The site on this Escherichia coli 3'-5' exonuclease poses a mixed chemical problem: a helical face of small polar and aliphatic side chains runs into charged residues and a loop, and an antibody Fv has to accommodate both. All effects described here come from a structure prediction model, and real binding may differ.

Target: MNHLMIDTETLGTGPDAAIFAIGAVFFDPFTGKLGKQFEKLIDPEDSERNGGTVNAATAIWWAGQSVEARACLRNAEGTELAAVTEFLAFISRNMHDESPGKALTVWCKGASFDFPILKSAITRTVGEKSIPWCYWDERCARPLIDMA

Starting Fv: VH: EVQLQESGPSLVKPSQTLSLTCSVTGDSDTNDFDSWIRKFPGNKLEYMGYIDDDGYTAYHPSLKSRISITRDTSKNQYYLQLNSVTTEDTATYYCARDMDEYWGQGTSVTVSS VL: DIVLTQSPATLSVTPGDSVSLSCRASQSVLNMLHWYQQKSHESPRLLIKYAFMSESGIPSRFSGSGSGTDFTLSINSVETEDFGMYFCQQTFSKPGTFGGGTKLEIK

Predicted structure:
Amino acid sequence: MNHLMIDTETLGTGPDAAIFAIGAVFFDPFTGKLGKQFEKLIDPEDSERNGGTVNAATAIWWAGQSVEARACLRNAEGTELAAVTEFLAFISRNMHDESPGKALTVWCKGASFDFPILKSAITRTVGEKSIPWCYWDERCARPLIDMA
Amino acid sequence: EVQLQESGPSLVKPSQTLSLTCSVTGDSDTNDFDSWIRKFPGNKLEYMGYIDDDGYTAYHPSLKSRISITRDTSKNQYYLQLNSVTTEDTATYYCARDMDEYWGQGTSVTVSS
Amino acid sequence: DIVLTQSPATLSVTPGDSVSLSCRASQSVLNMLHWYQQKSHESPRLLIKYAFMSESGIPSRFSGSGSGTDFTLSINSVETEDFGMYFCQQTFSKPGTFGGGTKLEIK
């Protein structure tokens, strides 16, 4: 499978928002079958130290969430660099290089939100050249959901 | 805890096929790349290849014409076949798993007439 | 094919010395480079993954740095149990490749 759905959890809404989670799953867009999954939590203070931005309204919104949601945020550990490294390795390890049409296609529901944020995190940690897809490989899942 | 153990012949004649088995005990819920690595006399390591959990294989380019890695998940075993061996295939052979975090003890194989 | 060149081939030191081992890739491997230790009569042991990430249980005197083509394993204050072979491995290409190794030996 060379289609990947991605999601991030953030403390802001701008394209350089600080992140505290990266999630991803490989899937077949024609059958809907899910493949390998990835999830990694990130200390949001580390993301901010690398240049991620924190939005006060977003932080207040999180303060209003359940105790379990806030506990997950407080217990998020690890560096942004490590999480991004593991995410990129997850992609590389699970792509089938030998298959026809093997270019990675990335999907999210909020393409104007998740892609810029994730690319900013990759750029500020391991560098822009480490992004394993091009802008023309990006897909928004919203049109497919609306058509269904 | 995951443990790996290699088994197979310690002596193989030139032109024959070397066949080794890796037996795995203990479960890992992580992504598994089941690998074979060998160490030549002189302490040089060669990553021979792997089989992933989807059944895809990747092999060292110099070995592609004569190597096969297969798996039997019901036995929790995976296998190396190396055809047409020569004395240059004399080495210690290791099986490894999970991004080569877990290694077997290694088995010494000599190719000699 | 990506070639990894480790230098020096042999490094002779006294316990307590601090050392650096070099690994150079023939082309960029990003940070998909890993370091292994192999002592006599033992299997290889993963020390550092992805250039800088220490494995669980690895003493803090081991650290990794670098990206792209130039990588370093540092051992701060070598202990007697550290002598043996050190290998770098890249996993950017599949199945990946090992460097030729550096032998760390007592002076």

Antibody residues carry H: or L: for the heavy or light chain and are numbered sequentially along each chain. Unprefixed residues belong to the target. Each trial modifies the incumbent, the best design so far.

Trial 1 is H:D54N + L:L30I. H:Asp54 hydrogen-bonds to His96, and L:Leu30 grazes Ser130. Predicted affinity stays about the same, so the starting design remains. L:Ile30 rests against Val126 and Ser130 while H:Asn54 lets go of His96, changes that may cancel.

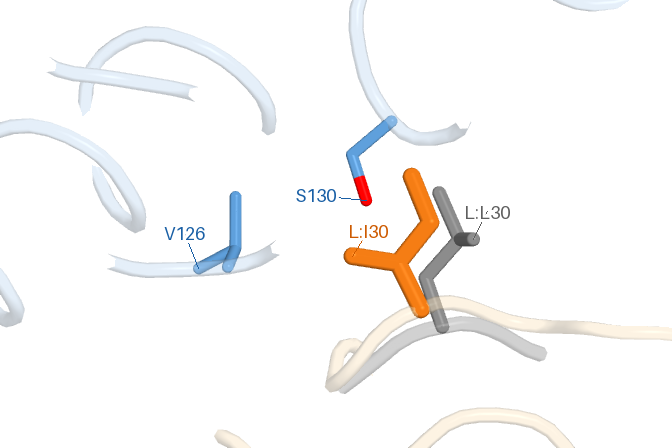
L:L30I beside Val126 and Ser130, with the old side chain gray, the new one orange and target residues blue. Only one of the repeated predictions is pictured each time, with dashes for its possible hydrogen bonds; only those that persist from model to model count as bonds in the text.

Trial 2, H:N31Y + L:Y50V + L:M53Y + L:K94Y, replaces side chains that touch, respectively, Lys36, Thr85/Ala89, Ala82/Glu86 and the Ser92–Asp97 stretch. Modelled binding is greatly weakened. No reliable complex emerges, so the loss cannot be traced to any one mutation.

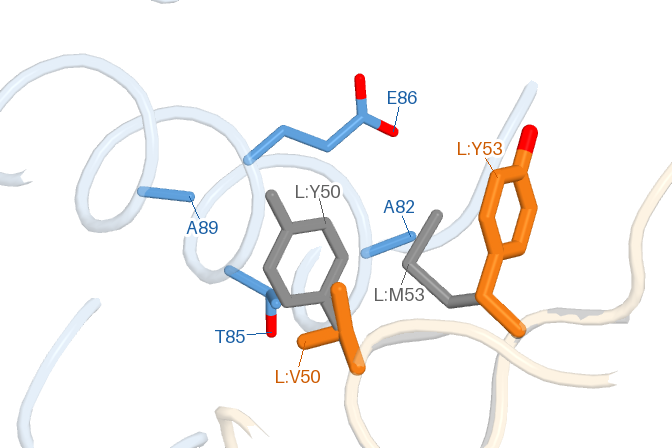
L:M53Y + L:Y50V laid onto the earlier pose near Ala82, Thr85, Glu86 and Ala89.

Trial 3, L:L30S + L:F92N, changes residues that brush Ser130 and Ser92, respectively. The variant is predicted to bind better and becomes the incumbent. L:Ser30 hydrogen-bonds to Ser130, L:Asn92 still only brushes Ser92, and L:Met32 settles against Leu88 and Ala89. Smaller polar groups plausibly suit these serines better than loosely seated hydrophobes.

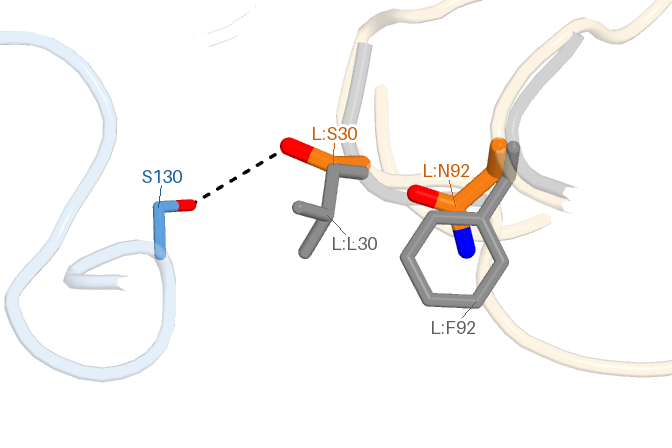
L:L30S + L:F92N, with Ser130 drawn.

Trial 4 is H:D32E + H:F33D + H:D54H + L:M32S. The old residues respectively skim Lys36 and lie against Arg93, His96 and Leu88/Ala89. Against the incumbent, it is expected to lose badly. Its placement is uncertain, though stripping nonpolar surface from H:33 and L:32 may contribute.

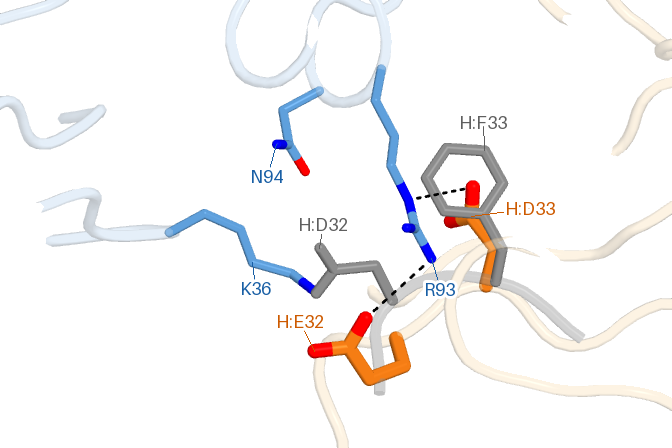
H:F33D + H:D32E near Lys36, Arg93 and Asn94.

Trial 5 is H:T30W + H:D32H + L:S30D + L:N92L. H:Thr30 has no lasting contact, H:Asp32 skims Lys36, L:Ser30 bonds to Ser130, and L:Asn92 brushes Ser92. After these mutations, computed affinity is lower. No new side chain engages firmly, and H:Met99 and L:Lys94 leave Arg93, suggesting uncompensated losses.

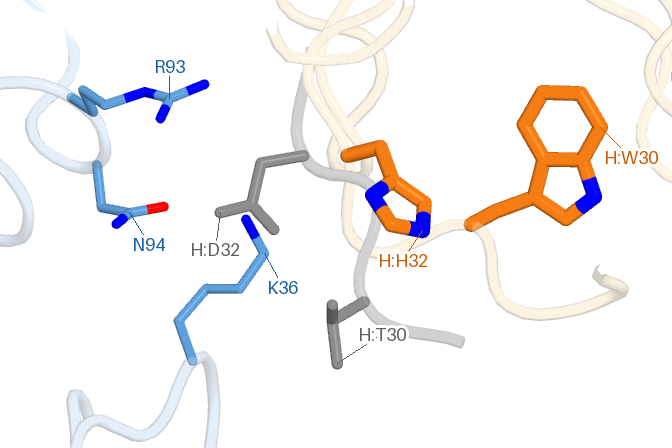
H:D32H + H:T30W near Lys36, Arg93 and Asn94.

Trial 6, L:S30T + L:F52Y, alters the serine bonded to Ser130 and the ring covering Leu81 and Ala82. The prediction is weaker binding. L:Tyr52 hydrogen-bonds to Thr85 and the Ala82 backbone, but L:Thr30 merely leans on Ser130, and L:Met53 leaves Ala82 and Glu86. The new bonds apparently fail to repay those losses.

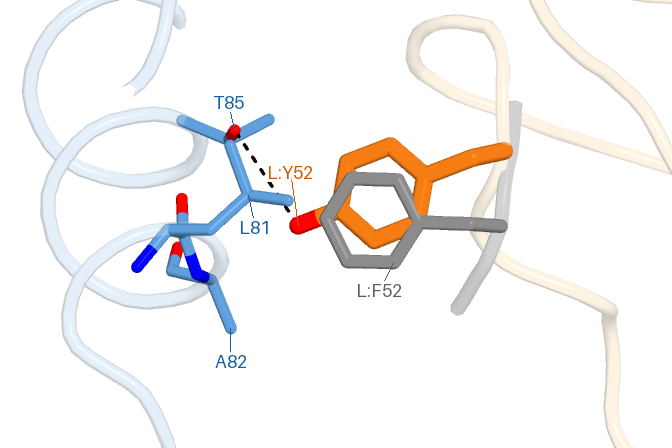
L:F52Y beside Leu81, Ala82 and Thr85.

Trial 7 is H:F33H + H:A58F + H:M99Q + L:M32L. H:Phe33 and H:Met99 lie against Arg93, H:Ala58 has no steady partner, and L:Met32 covers Leu88 and Ala89. This variant probably binds better, by the prediction, and takes over as incumbent. H:His33 and H:Gln99 both stay against Arg93, the glutamine adding a hydrogen bond. L:Leu32 keeps Ala89, and H:Phe58 stays unengaged. Arginine offers both a packing surface and hydrogen-bond donors, so partners able to use both may help, though no mutation is isolated.

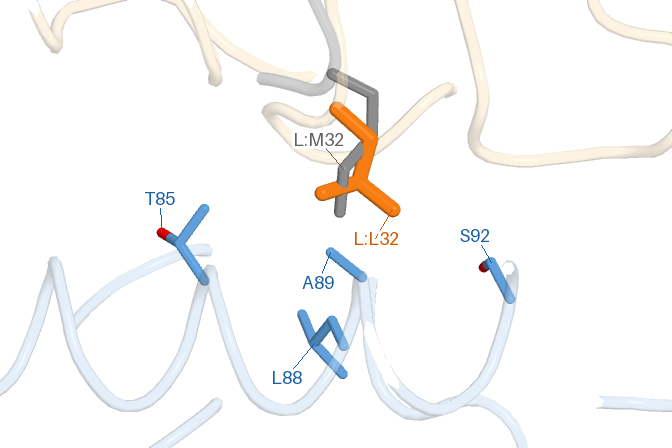
L:M32L near Thr85, Leu88, Ala89 and Ser92.

Trial 8, H:D52Y + L:N31M + L:Y50I + L:F52P, replaces, in order, a salt bridge to Lys36, a hydrogen bond to Thr85, and rings on Thr85/Ala89 and Leu81. It likely loses heavily on predicted binding. The model finds no convincing arrangement, perhaps because so much of the grip on the helix changes together.

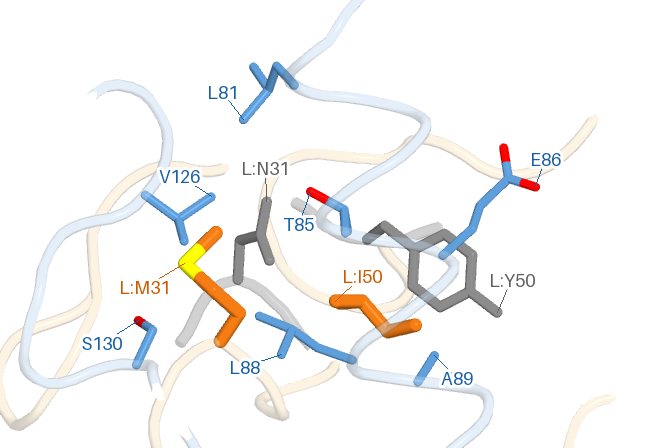
L:Y50I + L:N31M near Leu81, Thr85, Ala89 and Val126.

Trial 9 is H:Y50I + H:D53E + L:S30L + L:F52D. The outgoing residues respectively graze Arg93, pair with Lys36, bond to Ser130 and cover Leu81. Expected affinity is far lower, with no dependable binding geometry. Placing a carboxylate beside the nonpolar Leu81 is one possible cost.

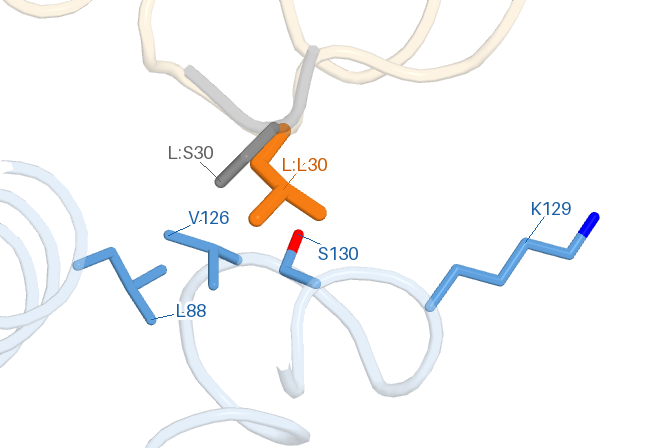
L:S30L overlaid on the earlier pose near Leu88, Val126, Lys129 and Ser130.

Trial 10, H:D53E + L:S93R, changes an aspartate salt-bridged to Lys36 and a serine with no stable contact. Modelled binding is essentially unchanged, and the incumbent stays. H:Glu53 touches Lys36 without the bridge, L:Arg93 finds no partner, and H:Phe58 reaches Asp97. That bridge appears dispensable here, and H:D53E alone is unlikely to explain trial 9.

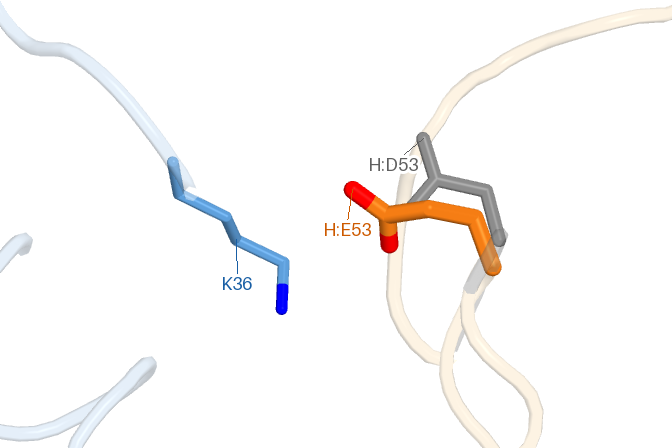
H:D53E beside Lys36.

Trial 11 is H:D52Y + H:D53G + H:Q99P + L:S30V. Both aspartates pair with Lys36, H:Gln99 bonds to Arg93, and L:Ser30 to Ser130. The variant is predicted to bind much worse. H:Tyr52 touches Lys36 and bonds to Asn94, and L:Val30 meets Val126 and Ser130. However, H:Gly53 disengages, H:Pro99 hardly reaches Arg93, and H:Asp32 loses a salt bridge to that arginine. Loosening both basic residues at once is the likely cost.

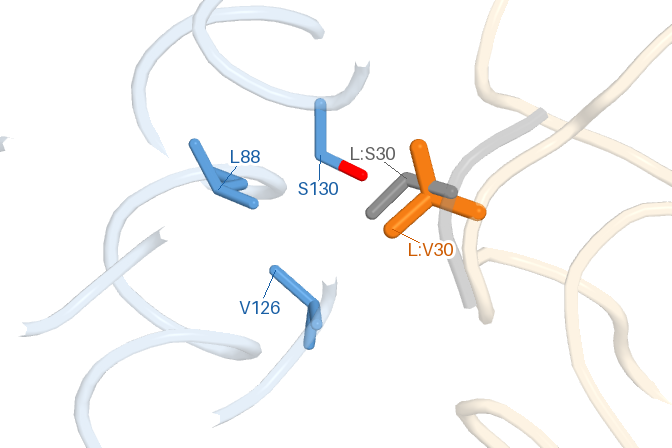
L:S30V near Leu88, Val126 and Ser130.

Trial 12, H:Y50D + L:N31I, replaces a ring grazing Arg93 and an amide bonded to Thr85. Against the incumbent, it is expected to lose. H:Asp50 makes no lasting contact, and L:Ile31 nestles against Thr85 and Val126. Isoleucine cannot pair with the Thr85 hydroxyl, which may outweigh its extra packing.

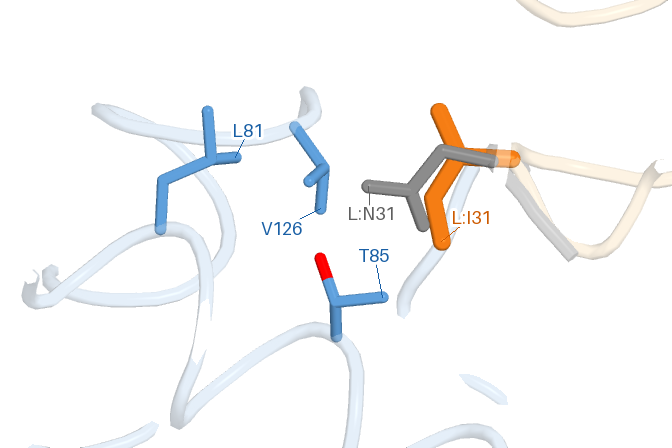
L:N31I near Leu81, Thr85 and Val126.

Trial 13 is H:Y56F + L:N31A + L:S93D + L:K94Y. H:Tyr56 lies against His96, L:Asn31 bonds to Thr85, L:Ser93 is unengaged, and L:Lys94 bonds to the backbone of Arg93 and Met95. Computed affinity drops. H:Phe56 keeps His96 and L:Asp93 brushes Ser92, while L:Ala31 and L:Tyr94 only rest on Thr85 and Arg93. L:Ser30 also loses its bond. Trading hydrogen bonds for simple contact seems unfavorable here.

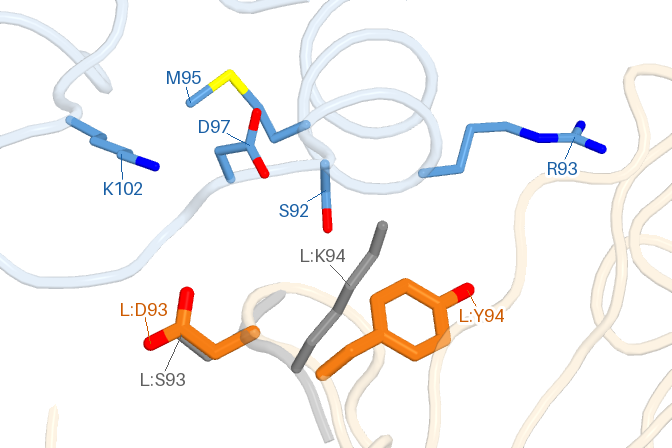
L:K94Y + L:S93D near Ser92, Arg93, Met95 and Asp97.

Trial 14 is H:D52S + H:D54E + L:N31T + L:G96H. Both aspartates form salt bridges to Lys36, L:Asn31 bonds to Thr85, and L:Gly96 has no steady contact. Predicted binding improves, making this the incumbent. L:Thr31 both bonds to Thr85 and packs against it. H:Ser52 skims His96, H:Glu54 leans on Lys36, and L:His96 remains unengaged. H:Tyr50 now lies against His96 and bonds to it, perhaps given room by the serine. These gains may outweigh the lost bridges and the lost L:Ser30 hydrogen bond.

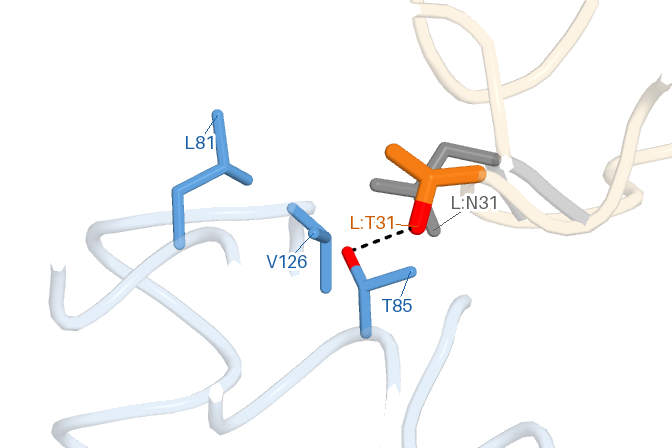
L:N31T near Leu81, Thr85 and Val126.

The best design combines trials 3, 7 and 14. It has a confidently modelled interface and is predicted to bind far better than the start.

Final Fv: VH: EVQLQESGPSLVKPSQTLSLTCSVTGDSDTNDHDSWIRKFPGNKLEYMGYISDEGYTFYHPSLKSRISITRDTSKNQYYLQLNSVTTEDTATYYCARDQDEYWGQGTSVTVSS VL: DIVLTQSPATLSVTPGDSVSLSCRASQSVSTLLHWYQQKSHESPRLLIKYAFMSESGIPSRFSGSGSGTDFTLSINSVETEDFGMYFCQQTNSKPHTFGGGTKLEIK

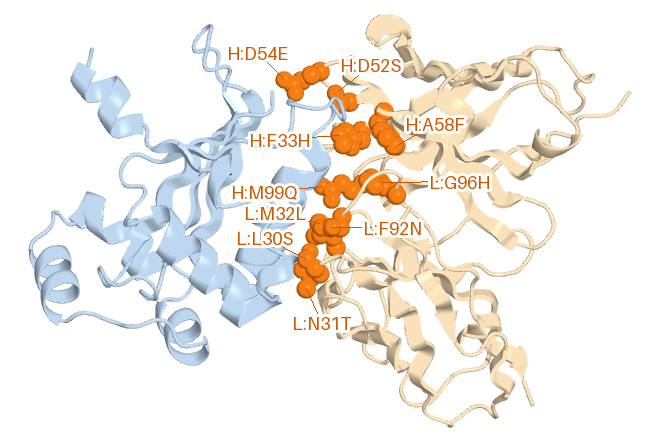
The final complex, target pale blue and binder pale orange, with side chains that differ from the start as orange spheres.

Mutations always come in groups, so preferences at single positions are inferences. Along the Leu81–Ala89 helix, the predictions favor nonpolar cover from L:Leu32, L:Tyr50, L:Phe52 and L:Met53, with a side chain at L:31 that hydrogen-bonds to Thr85, such as threonine. Small, polar serine suits L:30, although its bond to Ser130 is not essential. L:Lys94 supplies a donor for the Met95 backbone.

On the heavy chain, the predictions favor polar residues that also pack against Arg93 (H:His33 and H:Gln99) and aromatic rings against His96 (H:Tyr50 and H:Tyr56). They favor keeping acidic side chains near Lys36 at H:53 and H:54, though individual salt bridges appear expendable.

The changes to avoid, each seen only in designs predicted to bind worse, are tyrosine at H:52 or L:94, a nonpolar side chain at L:31, and loss of the ring at H:33, H:50, L:50 or L:52.